The target was the antitoxin Xre/MbcA/ParS-like toxin-binding domain-containing protein from Pseudomonadota.

Target sequence: MNQPLFNTVSDDYIGFHKEGVKKVVNFLNFHNNEVSKATGQTVKSIRYDERMPRELKERLEEIGNLINLTANYFQGDLEKTTLWFNTRNPLLGDMSPKEMIAFGRYEKLRKFILNAISGIKP

Starting minibinder: MDTSKLSKEQKEVLKLLKKKSVDEVVKIVKAAYPNKKDLKKFVKDLDKAADFLMDMPFLSKKEQKIIRMLLQVVFELDIYLDE

Here is the predicted structure of the unmutated complex.
Amino acid sequence: MNQPLFNTVSDDYIGFHKEGVKKVVNFLNFHNNEVSKATGQTVKSIRYDERMPRELKERLEEIGNLINLTANYFQGDLEKTTLWFNTRNPLLGDMSPKEMIAFGRYEKLRKFILNAISGIKP
Amino acid sequence: MDTSKLSKEQKEVLKLLKKKSVDEVVKIVKAAYPNKKDLKKFVKDLDKAADFLMDMPFLSKKEQKIIRMLLQVVFELDIYLDE
Repeated sequence: MNQPLFNTVSDDYIGFHKEGVKKVVNFLNFHNNEVSKATGQTVKSIRYDERMPRELKERLEEIGNLINLTANYFQGDLEKTTLWFNTRNPLLGDMSPKEMIAFGRYEKLRKFILNAISGIKP
Repeated sequence: MDTSKLSKEQKEVLKLLKKKSVDEVVKIVKAAYPNKKDLKKFVKDLDKAADFLMDMPFLSKKEQKIIRMLLQVVFELDIYLDE
């Protein structure tokens, strides 16, 4: 389904819609402590099976959608997307996008990415 | 960086980060708040202070580093509190 304004829905480049939200964790190379801070879940509540907490799933889906939008901006280049998420950026207070998510600042990162995408011609 | 809205204790953490590592500051904060309920409240307020500082305009590279170190302190203390 196309989203005509700013292309806020993209292809599932990292595969989390089909294969589950663990694909998001694997893309970021997060340990449980980082997942805990990023999602607001305690370490002991983190699980990826059918008993996964709804809030954990929802937070990881939001992050995964943001990664997919970024990958779409890079024309599906996952290596470039991975590099960008791991590179410190002066416009993000000299933090990487991965660090922003790990410190629980995904909403600030989301706003940054959406603004950057909206300011770039198609 | 305008720290006037931060508590005295929060300002002390920033001062320590100018001279000490994240690990050293984590140890100092744990020692200052041995009761985990008190520590949890302090860490929650410290996290809000970090958020406020991140939104300030015209931060120098040195100030950005201090804020990143502060976020790391909060991260490490949250791990400790979750144990």

All structures and binding changes described here were predicted by computation, not measured in the laboratory.

## Mutant 1: D51E/D78Y

The D51E/D78Y pair was predicted to be strongly detrimental. In the starting template, the binder's Asp51 (helix 3) and Asp78 (helix 4) formed salt bridges with target Arg105 and Lys37, respectively. The mutant could not be placed reliably. Tyrosine removed a charge and glutamate extended one, so either may have disturbed the pairing.

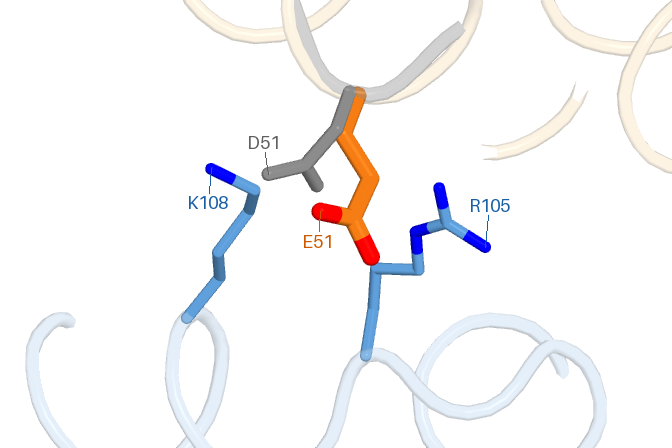
D51E on the template's pose, with the old side chain gray, the new one orange, and target Arg105 and Lys108 blue. In every panel, a dashed line is a polar contact in that particular model; the text goes by what most predictions agree on, which may be fewer bonds.

## Mutant 2: D47T/D78Y

D47T/D78Y greatly disfavored predicted binding and left no dependable pose. Binder Asp47, on helix 3, had paired with target Lys37 and Arg105. Replacing it together with Asp78 removed both acidic partners of Lys37, a plausible cause of the decline.

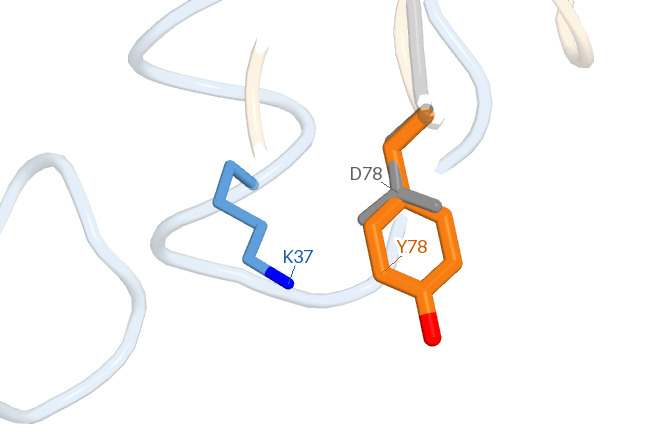
D78Y overlaid on the template beside target Lys37.

## Mutant 3: R68V/Q72V

The R68V/Q72V mutant was expected to bind far less avidly than the template. On helix 4, binder Arg68 had lain against target Arg88 and Met95 and engaged both the carboxylate and backbone of Asp94, while binder Gln72 touched target Phe103. No reliable complex emerged, perhaps because valine is short and poorly suited to helices.

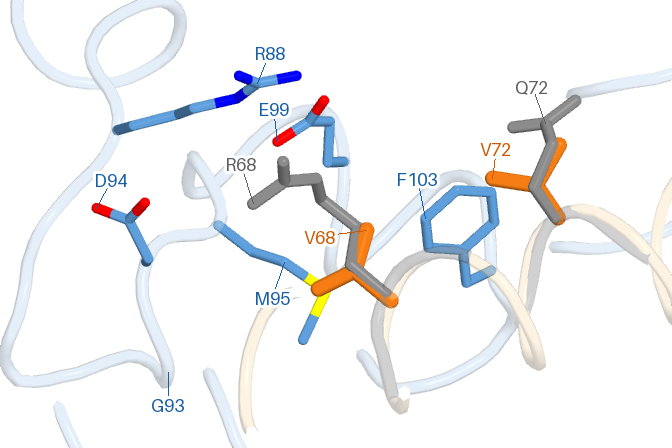
R68V/Q72V on the template's pose, near target Arg88, Asp94, Met95 and Phe103.

## Mutant 4: M54V/R68E

With M54V/R68E, the binder ranked far below the template in predicted binding, and its placement was uncertain. Its Met54, on helix 3, had rested against target Met100, Arg105 and Lys108. Valine may have underfilled that space, while the new glutamate risked repulsion from target Asp94.

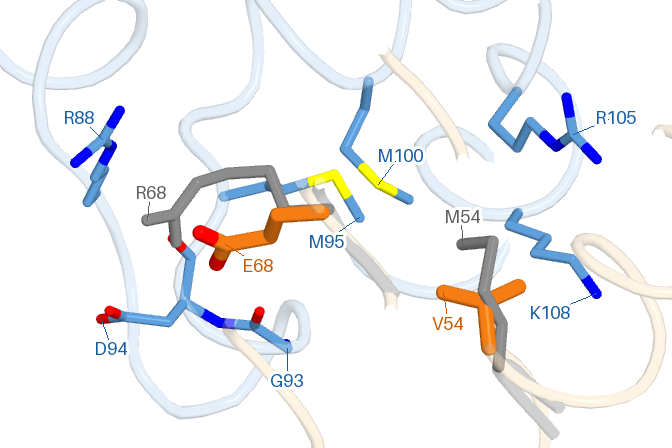
M54V/R68E overlaid on the template, with target Arg88, Asp94, Met100 and Arg105.

## Mutant 5: D51Y/V74D

Modelling judged D51Y/V74D highly detrimental and gave no trustworthy pose. Tyrosine could not preserve the salt bridge from binder Asp51 to target Arg105. Binder Val74, on helix 4, had only grazed target Lys37, and an acid there evidently did not rescue the mutant.

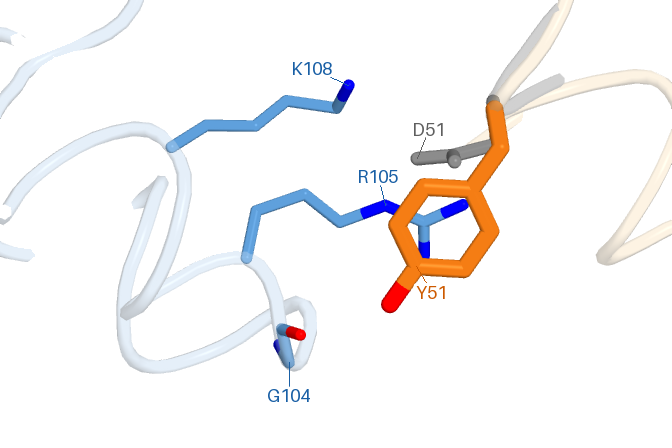
D51Y on the template's pose, near target Gly104, Arg105 and Lys108.

## Mutant 6: K61G/D78N

K61G/D78N, within helix 4, was computed to disfavor binding severely. Binder Lys61 had made only marginal contact with target Asp94, but glycine can loosen a helix. Asparagine kept the size of binder Asp78 without its charge attraction to target Lys37. Either effect might explain why no clear binding mode remained.

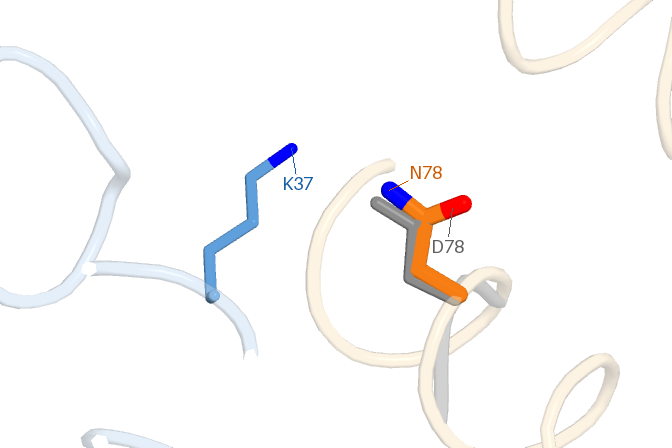
D78N superimposed on the template beside target Lys37.

## Mutant 7: A50M/V74D

The A50M/V74D mutant was predicted to bind much more weakly than the template and had no settled pose. Binder Ala50 (helix 3) and Val74 had merely brushed target Arg105 and Lys37, respectively, so lost contacts explained little. Added bulk or charge may have upset the binder's own packing.

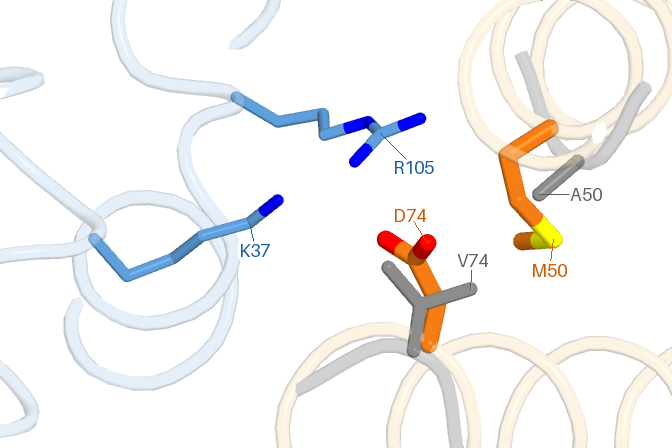
A50M/V74D on the template's pose, with target Lys37 and Arg105.

## Mutant 8: R68E/F75L

With R68E/F75L, predicted binding fell far below that of the template, still the starting design. The ring of binder Phe75, on helix 4, had contacted target Asn33, Glu34, Lys37 and Phe103. The mutant could not be positioned confidently, and the ring's loss could not be separated from the charge reversal near target Asp94.

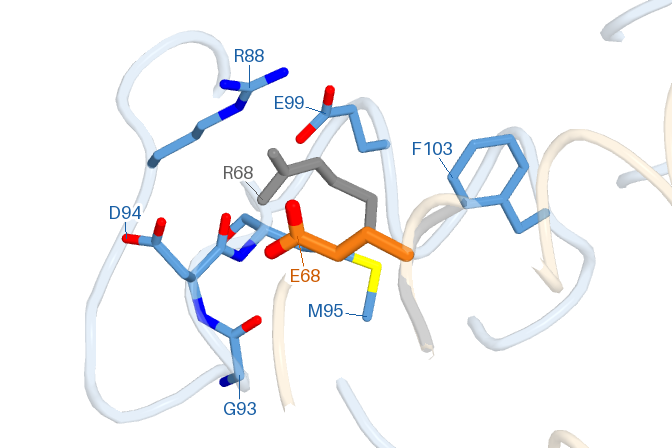
R68E overlaid on the template, near target Arg88, Asp94 and Met95.

## Mutant 9: Q64N/F75V

Q64N/F75V was computed to be beneficial and became the template. On helix 4, binder Gln64 had touched target Gly93; the shorter Asn64 kept that contact and added packing and a hydrogen bond with target Asp94. Binder Val75 retained target Lys37 and Phe103 but no longer reached Asn33 or Glu34. Meanwhile, binder Arg68 exchanged its salt bridge to Asp94 for contact with Phe103. The new hydrogen bond may have helped, although neither substitution was tested alone.

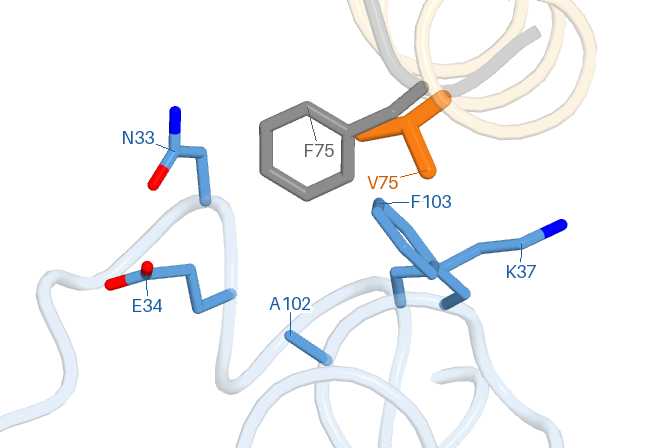
F75V among target Asn33, Glu34, Lys37 and Phe103.

## Mutant 10: M54D/D82H

M54D/D82H strongly disfavored modelled binding, leaving the complex ill defined. Binder Met54 had nestled among target Met95, Met100, Arg105 and Lys108, a site that probably rewarded nonpolar packing despite its positive charges. Binder Asp82, on helix 4, had touched target Thr42 and hydrogen-bonded to the Val43 backbone, so its replacement may also have mattered.

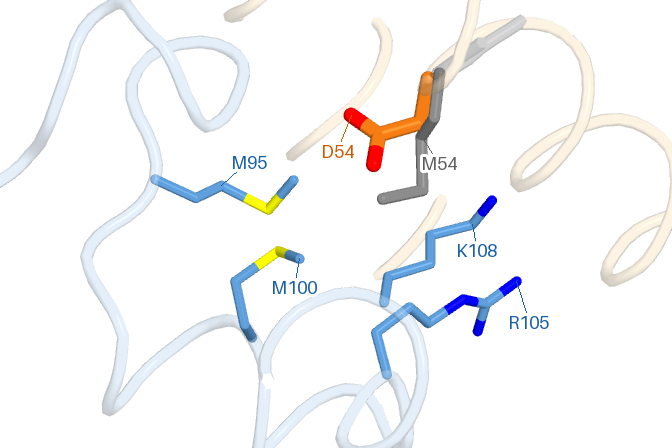
M54D on the template's pose, amid target Met95, Met100, Arg105 and Lys108.

## Mutant 11: D55I/N64S

The D55I/N64S mutant was expected to bind far less tightly than the template. On helix 3, binder Asp55 had formed a salt bridge with target Lys108, which isoleucine scarcely reached. Binder Ser64 hydrogen-bonded to the target's Gly93 backbone instead of Asp94. The binder's Met54, Arg68 and Asp82 also lost interactions with target Lys108, Phe103 and Val43, respectively. Restoration of the Arg68 salt bridge to Asp94 apparently did not compensate.

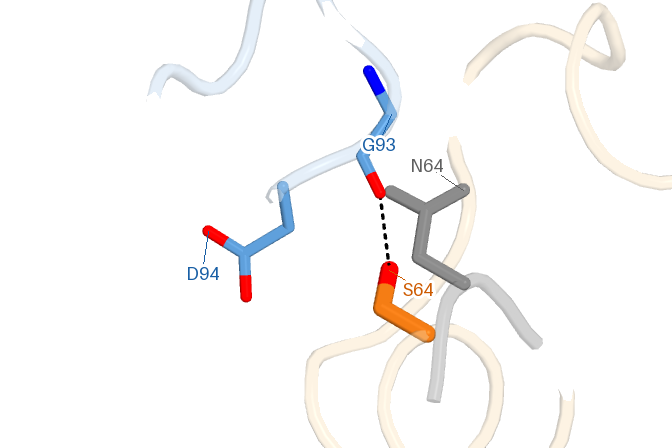
N64S beside target Gly93 and Asp94.

## Mutant 12: D51N/K61R

With D51N/K61R, the binder ranked below the template in predicted affinity. Its Asn51 offered target Arg105 a hydrogen bond in place of a salt bridge. Its Lys61 had by now paired with target Asp94, whereas Arg61 hardly made contact. Two conservative substitutions thus each cost an ion pair, the likely reason for the decline.

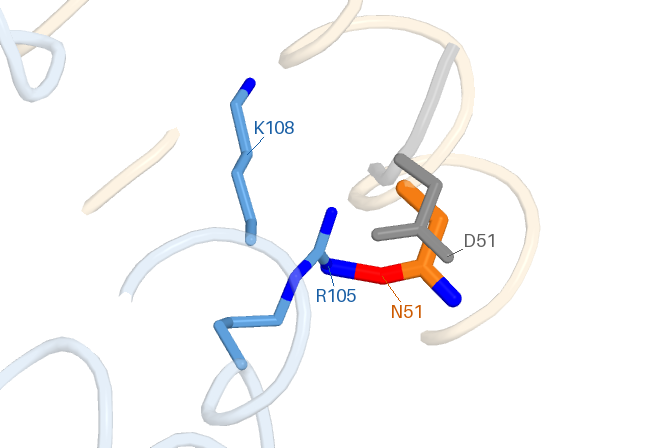
D51N beside target Arg105 and Lys108.

## Mutant 13: L6F/I79V

The predicted effect of L6F/I79V was beneficial, and both substitutions were carried forward. Binder position 6, in a loop, had no persistent target contact before or after. On helix 4, Val79 kept the contact of Ile79 with target Asn33 and added Val43, while binder Asp82 lost its hydrogen bond to that valine's backbone. This small exchange did not clearly explain the gain.

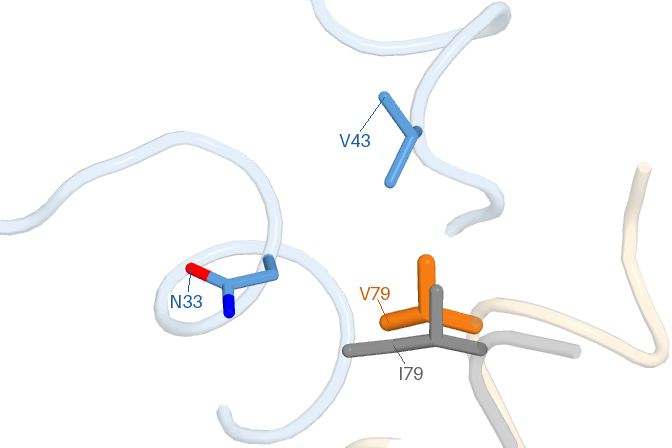
I79V with target Asn33 and Val43.

## Mutant 14: K18E/V73A/V75F/D78E

K18E/V73A/V75F/D78E favored predicted binding and supplied the next template. The binder's restored Phe75 regained target Asn33 and Glu34, and its Glu78 kept the salt bridge to target Lys37 while also packing against that residue. Binder positions 18 (helix 1) and 73 (helix 4) made no lasting target contact in either form. Broader packing around Lys37 was a plausible explanation, but no single substitution could be credited.

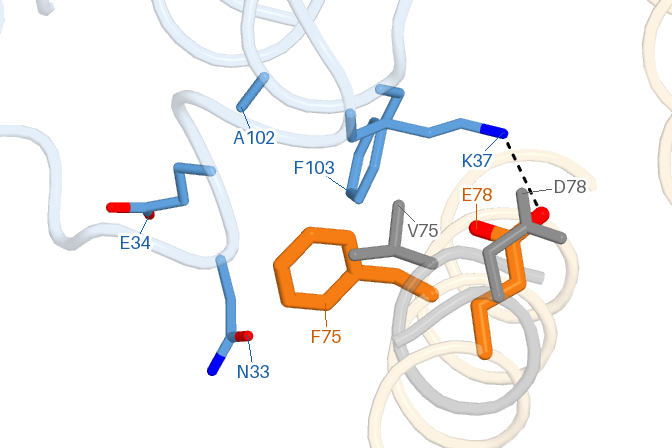
V75F/D78E among target Asn33, Glu34, Lys37 and Phe103.

## Mutant 15: N64H/F75H

The N64H/F75H mutant was predicted to bind far less avidly than the template. Binder His64 still touched target Gly93 but lost the packing and hydrogen bond with Asp94. The smaller, more polar ring of binder His75 kept target Glu34 and Phe103 but relinquished Asn33 and Lys37. Binder Met54 also parted from target Met100, suggesting that the disturbance reached helix 3.

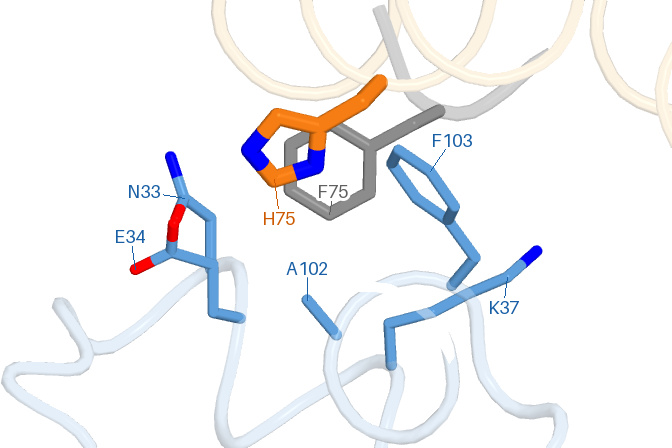
F75H near target Asn33, Glu34, Lys37 and Phe103.

## Mutant 16: M54E/D55Y/N64S/R68A

With M54E/D55Y/N64S/R68A, the binder ranked far below the template in computed binding and lacked a credible pose. Its Glu54 put charge where methionine had met target Met95 and Met100, and its Tyr55 removed an acid facing target Lys108. Binder Ser64 and Ala68 shortened side chains that had hydrogen-bonded to target Asp94. Any of these changes could have contributed.

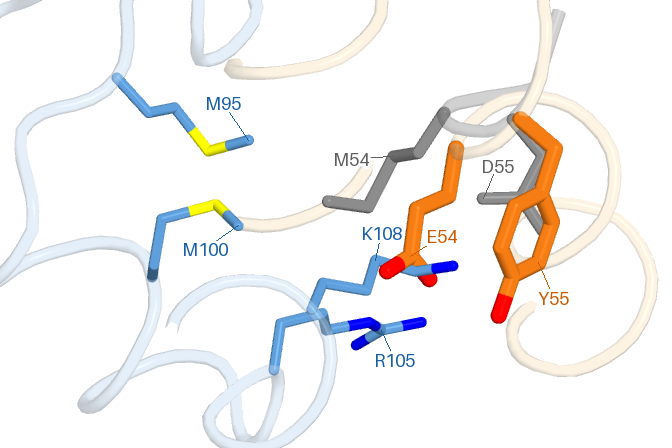
M54E/D55Y on the template's pose, with target Met95, Met100, Arg105 and Lys108.

## The final design and the target's preferences

Mutant 14 was the best design overall, with predicted binding far better than that of the start. It carried L6F/K18E/Q64N/V73A/D78E/I79V, position 75 having returned to phenylalanine.

Final sequence: MDTSKFSKEQKEVLKLLEKKSVDEVVKIVKAAYPNKKDLKKFVKDLDKAADFLMDMPFLSKKENKIIRMLLQAVFELEVYLDE

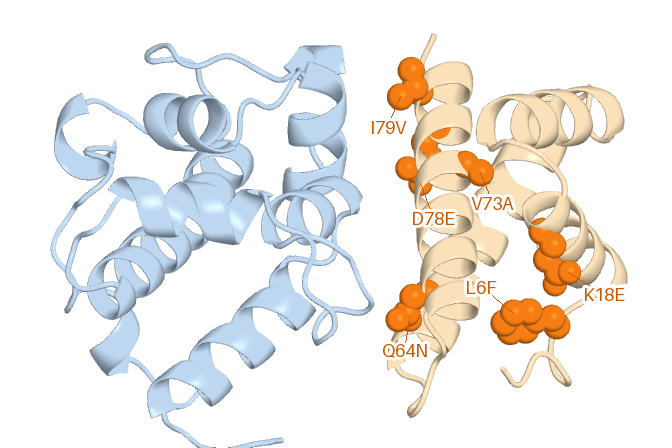
The final complex, with the target pale blue, the binder pale orange, and side chains that differ from the start as orange spheres.

Because substitutions always came in combination, preferences at single positions remained inferences. The predictions favored acids at binder positions 47, 51 and 55 on helix 3 and 78 on helix 4, facing target Lys37, Arg105 and Lys108. They also favored a nonpolar center, with binder Met54 and Leu71, flanked by Gln72, covering target Met95, Met100 and Phe103. Binder position 75 accommodated phenylalanine or valine, both reaching target Lys37 and Phe103, and a small aliphatic residue at 79 suited target Asn33. Around target Asp94, the preferred binder residues were Lys61 for charge pairing and Asn64 and Arg68 for hydrogen bonding.

The predictions disfavored combinations that neutralized the binder's interfacial acids, put charge at 54 or 74, shortened Arg68 or reversed its charge, or replaced Asn64 with serine or histidine.